# Tuning a minibinder against a Microbulbifer repeat protein

The target is a tetratricopeptide repeat-containing protein from Microbulbifer.

Target sequence: MTNPIIARLRAQLDQGRDSPLLRFGLGSALFNEKAYGEAAEHLQLCVEQMPDHSAAWKLLGRSQLALGDYDRARKAFTSGLEVARMKGDKQVEREIEVFLRKADKLAGN

Starting binder: MLSREEIIRRLYLIIKEVSDDDEEAEEMAFRVYEVYAPFEEELDEEEVEELLRFAEDVARAYFQ

The predicted pose of the binder on its target:
């Protein structure tokens, strides 16, 4: 089933409206639909627009992990970890550390 | 139909449930509304429910 929020947000992108929150919301909705490739595309643009968005780095890494792109996943998690530490966001920091360890194991490290 | 202000207040209350910063929750409520309804369109009840659900999903992904 198509999530109606995805269609609405895509329509806004087609009209030239773009923002970090729009990209994050679209990426999150696509991730929940297991459309990990498209989710990663939007989340990548989100972190380019707002590099201090630790939650977006986390979700980008999770999307890439689900795709089996372990090198990209590790890079995204490392970036998100740095941001979370700089902002003092201990909850996101701990969550990213768990995902980073999972990515290392899956990559054979 | 709920006004823009009433809808934004409901968004704020949802986001505040997962945010520790009232000012950040208020800012996100305005931004979420603008993302969903950027042309100042009037929202029917189904659209309001969709927007409220969107705000909850975004806030959880953002703050948790």
């Amino acid at each position: 089933m198509t999530n109606p929020i995805i269609a609405r947000l895509r329509a806004q992108l087609d009209q030239g409206r773009d923002s970090p929150l729009l990209r994050f919301g679209l990426g999150s909705a696509l991730f929940n639909e297991k459309a990990y490739g498209e989710a990663a595309e939007h989340l990548q643009l989100c972190v380019e627009q707002m590099p201090d968005h630790s939650a977006a780095w986390k979700l980008l890494g999770r999307s890439q992990l689900a795709l089996g792109d372990y090198d990209r996943a590790r890079k995204a998690f490392t970036s998100g970890l740095e941001v979370a530490r700089m902002k003092g966001d201990k909850q996101v920091e701990r969550e990213i550390e768990v995902f980073l360890r999972k990515a290392d194991k899956l990559a054979g490290n | 139909m709920l006004s823009r202000e009433e809808i934004i207040r409901r968004l704020y209350l949802i986001i505040k449930e997962v945010s520790d910063d009232d000012e950040e929750a208020e800012e996100m409520a305005f931004r979420v509304y603008e993302v969903y309804a950027p042309f100042e369109e009037e929202l029917d009840e189904e659209e309001v429910e969709e927007l409220l659900r969107f705000a909850e999903d975004v806030a959880r992904a953002y703050f948790q």

All structures and binding effects described here, however plausible, are computed predictions rather than measurements.

## 1. Position 38

What follows from swapping the binder's loop residue proline 38 to glycine?

The swap is predicted to improve binding, and this candidate becomes the baseline. Pro38 rests against the target's Gln12 and Arg17, which glycine only grazes. The binder gains a backbone hydrogen bond between Glu34 and target Arg17, while losing Glu41's salt bridge to target Arg8 and Glu50's hydrogen bond to the backbone of target Ile5. Glycine's flexibility may let the loop settle more comfortably.

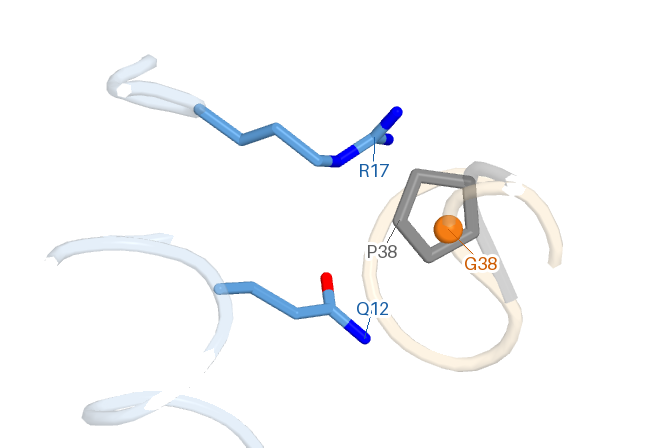
Proline 38 to glycine beside target Gln12 and Arg17, with the old side chain gray, the new one orange and target residues blue. Throughout, dashed lines are the polar contacts of just the one model drawn; some don't hold up in repeat predictions, and the text doesn't count them.

## 2. Positions 31, 36 and 61

How does the binder fare with arginine 31 to glutamine, tyrosine 36 to phenylalanine and alanine 61 to glutamine?

It comes out behind in the prediction, so the baseline stays. On helix 2, Phe36 keeps tyrosine's packing and backbone hydrogen bonds but, lacking a hydroxyl, loses the side-chain hydrogen bond to target Arg8. Position 31 still just brushes target Leu21, and position 61 still meets target Phe24. The hydroxyl is a suspect, but the swaps cannot be judged separately here.

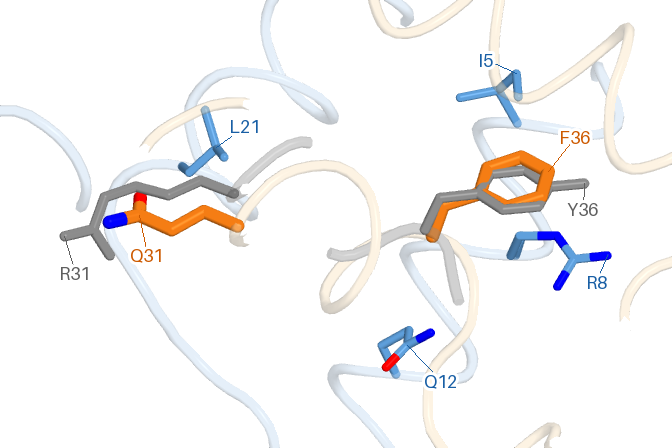
Tyrosine 36 to phenylalanine and arginine 31 to glutamine, with target Ile5, Arg8, Gln12 and Leu21.

## 3. Position 35

What does valine 35 to isoleucine do on helix 2?

It is predicted to impair binding and is dropped. Val35 sits against the target's Leu21 and Leu22, and the larger isoleucine also reaches target Leu9. However, the backbone hydrogen bond between binder Glu34 and target Arg17 disappears. The extra bulk may nudge the helix out of a fit that is already snug.

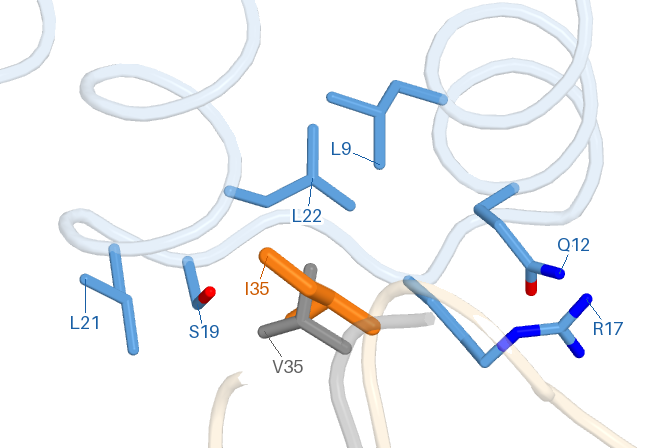
Valine 35 to isoleucine among target Leu9, Gln12, Arg17, Leu21 and Leu22.

## 4. Position 36

What happens with tyrosine 36 to phenylalanine alone?

This candidate falls far behind in the prediction and is discarded. In the baseline, Tyr36 lies against target Ile5 and Arg8 and hydrogen-bonds to Arg8 and Gln12. With phenylalanine, no reliable bound arrangement emerges. The hydroxyl therefore seems important, although it is unclear why the same swap does less harm in candidate 2.

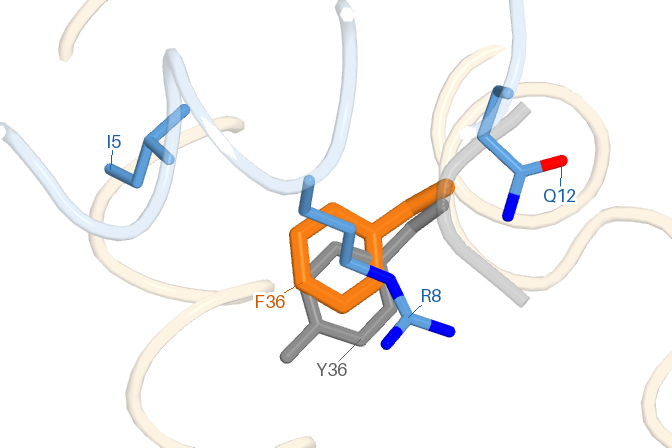
Tyrosine 36 to phenylalanine near target Ile5, Arg8 and Gln12.

## 5. Position 57

On helix 3, what is the effect of aspartate 57 to isoleucine?

The swap is predicted to improve binding and joins the baseline. Aspartate hardly reaches the target's Ser28, whereas isoleucine settles against both Ser28 and Asn32. Binder Arg31 also moves onto target Leu21, though Tyr36 loses contact with target Ile5. A nonpolar side chain probably covers this uncharged patch more readily than a carboxylate, which is costly to strip of water.

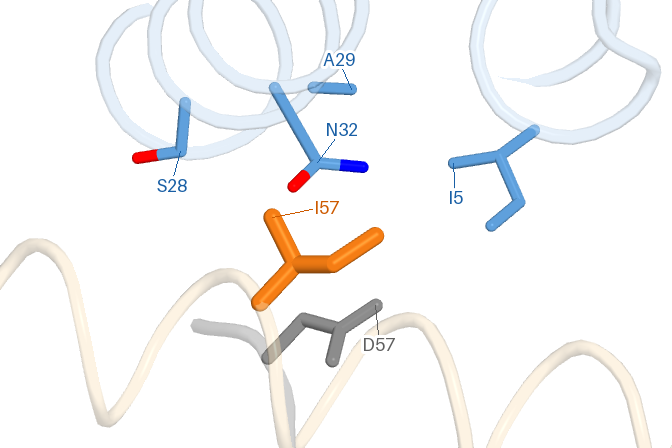
Aspartate 57 to isoleucine with target Ile5, Ser28, Ala29 and Asn32.

## 6. Position 39

How does phenylalanine 39 to histidine affect the binder?

Predicted binding is about the same, and the baseline keeps phenylalanine. This loop residue leans on target Arg17, while the smaller, more polar histidine only skims it. Binder Glu50 also slips away from target Ile5. Close packing at position 39 apparently contributes little.

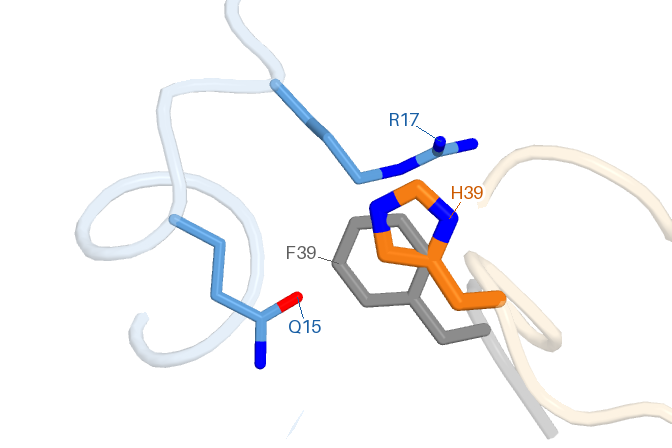
Phenylalanine 39 to histidine next to target Gln15 and Arg17.

## 7. Position 62

Near the end of helix 3, what comes of tyrosine 62 to glutamine?

The candidate comes out level in the prediction and is not adopted. Glutamine retains tyrosine's contacts with the target's Phe24 and Ala55, but gives up His53 and a backbone hydrogen bond to Lys58. The aromatic ring seems dispensable, perhaps because glutamine's methylene groups cover enough of the same surface.

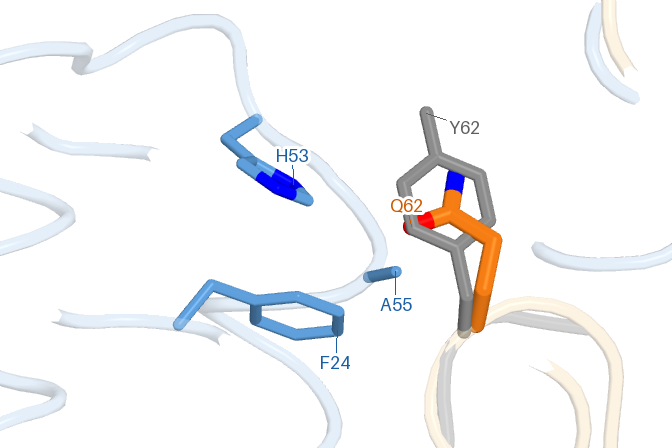
Tyrosine 62 to glutamine with target Phe24, His53 and Ala55.

## 8. Positions 31, 36 and 61

With Ile57 now in the binder, how do arginine 31 to glutamine, tyrosine 36 to phenylalanine and alanine 61 to glutamine perform?

Together they are again predicted to impair binding, and none is kept. Positions 31 and 36 hold their contacts. Gln61 trades alanine's contacts with target Phe24 and Lys58 for packing on Ser28 and a hydrogen bond to Arg62, while staying on Leu59. Binder Glu50 leaves target Ile5, and Ile57 leaves target Asn32. This baseline shows no side-chain hydrogen bond from Tyr36, so losing that bond cannot be the whole explanation.

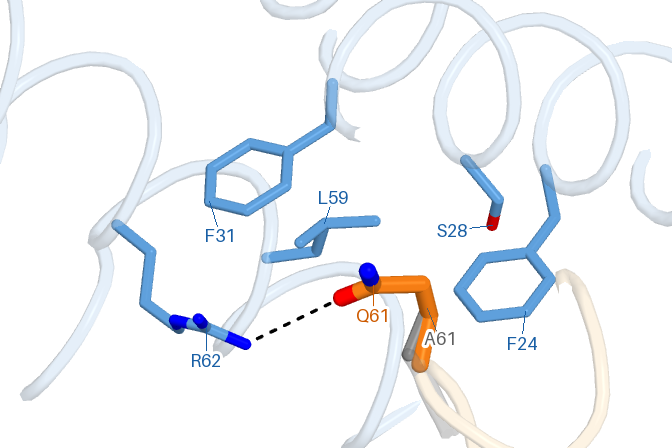
Alanine 61 to glutamine with target Phe24, Ser28, Phe31, Leu59 and Arg62.

## 9. Position 63

What does phenylalanine 63 to glutamate do at the tip of helix 3?

It leaves predicted binding essentially unchanged, so the baseline stands. Phe63 packs against target Gln91 and shares a backbone hydrogen bond with it; glutamate merely brushes the target's Lys58 and Glu95. Gains elsewhere, including binder Met28 on target Leu21, may offset losses such as the backbone hydrogen bond between binder Val35 and target Gln12.

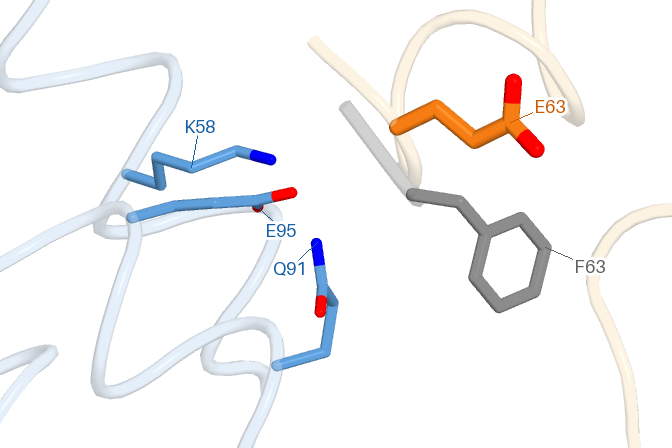
Phenylalanine 63 to glutamate near target Lys58, Gln91 and Glu95.

## 10. Position 63

And what of phenylalanine 63 to leucine?

This swap is predicted to impair binding severely and is set aside. Like glutamate, leucine abandons target Gln91 and scarcely meets Lys58 and Glu95. Since glutamate is tolerated, losing Gln91 cannot by itself account for the drop. Leucine may suit these charged neighbors poorly, but the contacts offer no clear answer.

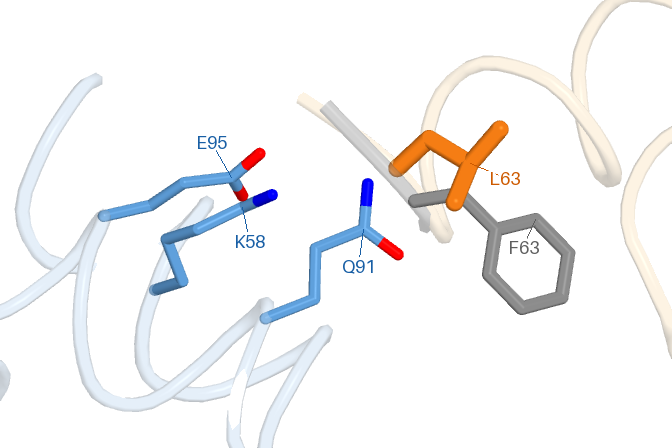
Phenylalanine 63 to leucine near target Lys58, Gln91 and Glu95.

## 11. Positions 36, 54 and 64

What results from combining tyrosine 36 to lysine, phenylalanine 54 to arginine and glutamine 64 to asparagine?

The candidate comes out far behind in the prediction, and the baseline is retained. No dependable complex is modelled. Lys36 would bring a positive charge to tyrosine's place beside target Arg8, and Arg54 would put one where phenylalanine covers the target's nonpolar Ile5, Leu9 and Gly25. Either could be disruptive. Terminal Gln64 bonds to target Lys58 through a backbone group, making its swap a less obvious suspect.

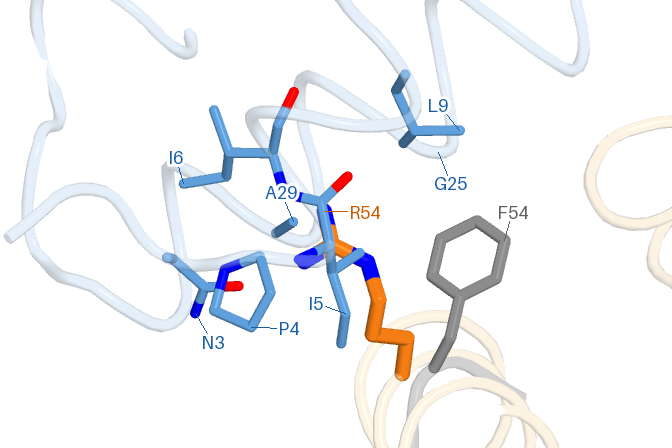
Phenylalanine 54 to arginine, overlaid on the baseline's pose, with target residues including Ile5, Leu9, Gly25 and Ala29.

## 12. Positions 18, 50 and 61

Where do valine 18 to phenylalanine, glutamate 50 to aspartate and alanine 61 to glutamine take the binder?

The candidate comes out ahead in the prediction, and all three swaps enter the baseline. On helix 1, position 18 loses its backbone hydrogen bond to target Gln91 and makes no lasting contact. The shorter Asp50 keeps target Pro4 but releases Ile5. Gln61 holds the target's Phe24 and Leu59, adds Ser28, and exchanges a backbone hydrogen bond with Lys58 for a hydrogen bond to Arg62. That reach is an appealing explanation, but Gln61 also appears in candidates 2 and 8, and no swap here is tested alone.

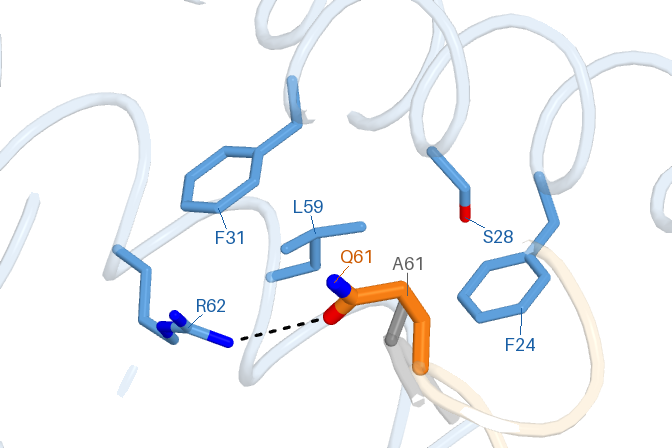
Alanine 61 to glutamine among target Phe24, Ser28, Phe31, Leu59 and Arg62.

## 13. Positions 39, 58 and 64

What is the joint effect of phenylalanine 39 to glutamate, valine 58 to histidine and glutamine 64 to histidine?

They are predicted to impair binding and are not carried forward. Glu39 replaces packing on the target's Gln15 and Arg17 with a salt bridge to Arg17, while binder Glu34 loses its backbone hydrogen bond there. His64 preserves the link to target Lys58. His58 still meets target Phe24, but binder Gln61 no longer does. Histidine may crowd the spot valine fills, though the blame cannot be assigned.

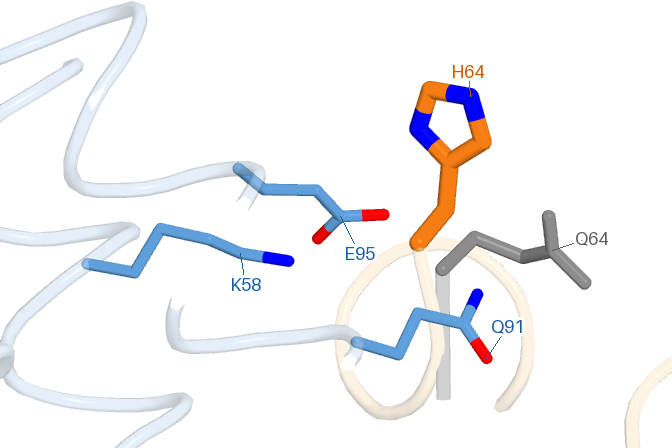
Glutamine 64 to histidine with target Lys58, Gln91 and Glu95.

## 14. Position 47

What changes with glutamate 47 to leucine, early in helix 3?

The prediction shows no real difference in binding, and glutamate stays. Its salt bridge to target Arg8 gives way to leucine packing on that same arginine. Binder Tyr36 gains contact with target Leu9, and Ala37 gains a backbone hydrogen bond with Arg8. These additions may compensate for the lost charge pair.

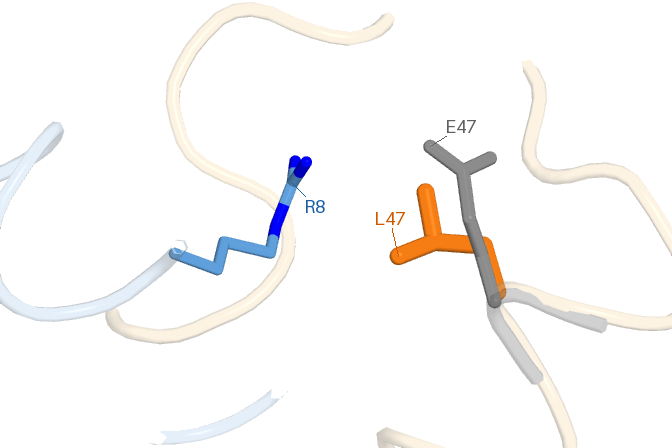
Glutamate 47 to leucine beside target Arg8.

## 15. Position 31

How does arginine 31 to isoleucine work out on helix 2?

It lands far behind in the prediction, leaving the baseline as it is. Arginine only grazes target Leu21, while isoleucine packs against it, seemingly a good hydrophobic match. Other contacts appear too, and binder Gln61 shifts from target Phe24 to Phe31. These changes do not explain so large a drop; arginine may matter for the binder's own structure or charge balance.

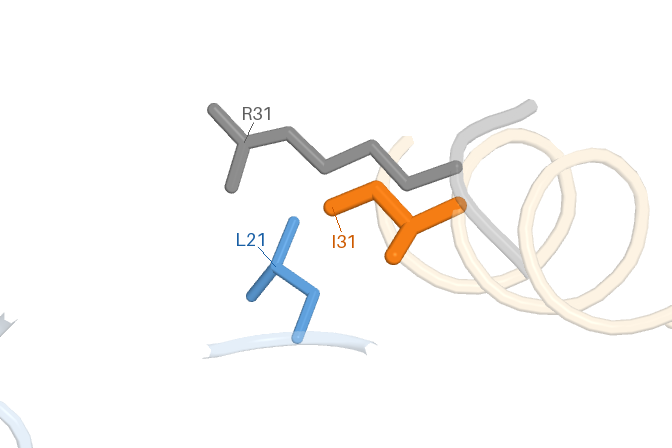
Arginine 31 to isoleucine beside target Leu21.

## 16. Position 53

What does arginine 53 to lysine do on helix 3?

The two versions come out about even in the prediction, and the baseline keeps arginine. Arg53 rests on target Ile5, which lysine barely reaches. The positive charge is preserved, and the packing given up seems minor.

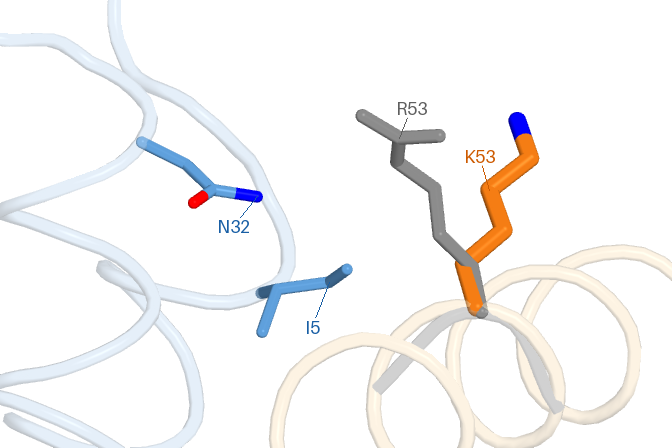
Arginine 53 to lysine with target Ile5 and Asn32.

## 17. Positions 31, 54 and 61

What follows from arginine 31 to glutamine, phenylalanine 54 to aspartate and glutamine 61 to asparagine?

The combination is predicted to impair binding sharply and is rejected. The binder finds no convincing placement. Asp54 would put a charge against the target's Ile5, Leu9 and Gly25, echoing candidate 11 with the opposite sign. The shorter Asn61 might fail to reach target Arg62, and Arg31 is lost as well, so any of the swaps could contribute.

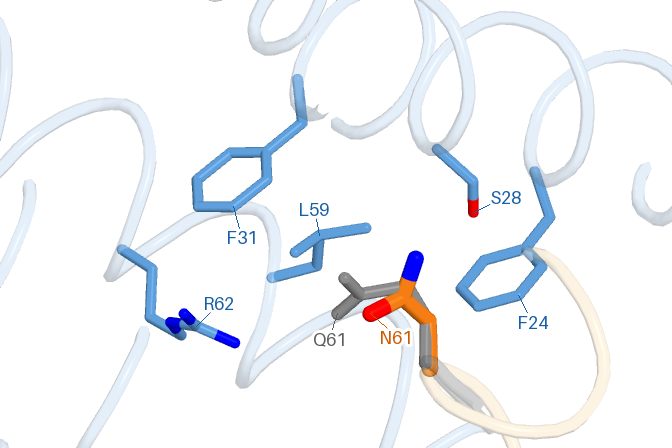
Glutamine 61 to asparagine with target Phe24, Ser28, Phe31, Leu59 and Arg62.

## The resulting design

Candidate 12 is the best overall, far ahead of the starting binder in the prediction and with a confidently modelled interface. It carries proline 38 to glycine, aspartate 57 to isoleucine, valine 18 to phenylalanine, glutamate 50 to aspartate and alanine 61 to glutamine.

Final binder: MLSREEIIRRLYLIIKEFSDDDEEAEEMAFRVYEVYAGFEEELDEEEVEDLLRFAEIVARQYFQ

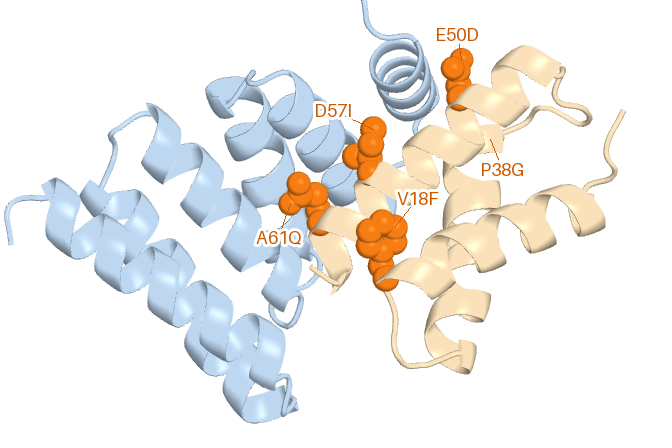
The whole final complex, with the target pale blue, the binder pale orange and side chains that differ from the start as orange spheres.

## What this target wants

The predictions favor a largely nonpolar core on the binder's helices 2 and 3. Phe54 covers the target's Ile5, Leu9 and Gly25, compact Val35 fits Leu21 and Leu22, and Val58 meets Phe24. Tyr36, hydroxyl included, sits against target Ile5 and Arg8. The clearest predicted gains come from flexible glycine at binder position 38 and hydrophobic isoleucine at 57, facing target Ser28. Gln61 offers a long polar side chain that reaches target Arg62, though its benefit appears only alongside Phe18 and Asp50.

The edges are more forgiving: binder positions 39, 47, 53 and 62 each accept a substitute with little predicted effect, and 63 accepts glutamate. The predictions argue against isoleucine at 31 or 35, phenylalanine at 36 and leucine at 63. Charge at 54 also looks risky, although it is tested only in combinations. Added hydrophobic contact or a new salt bridge does not by itself ensure better predicted binding to this target.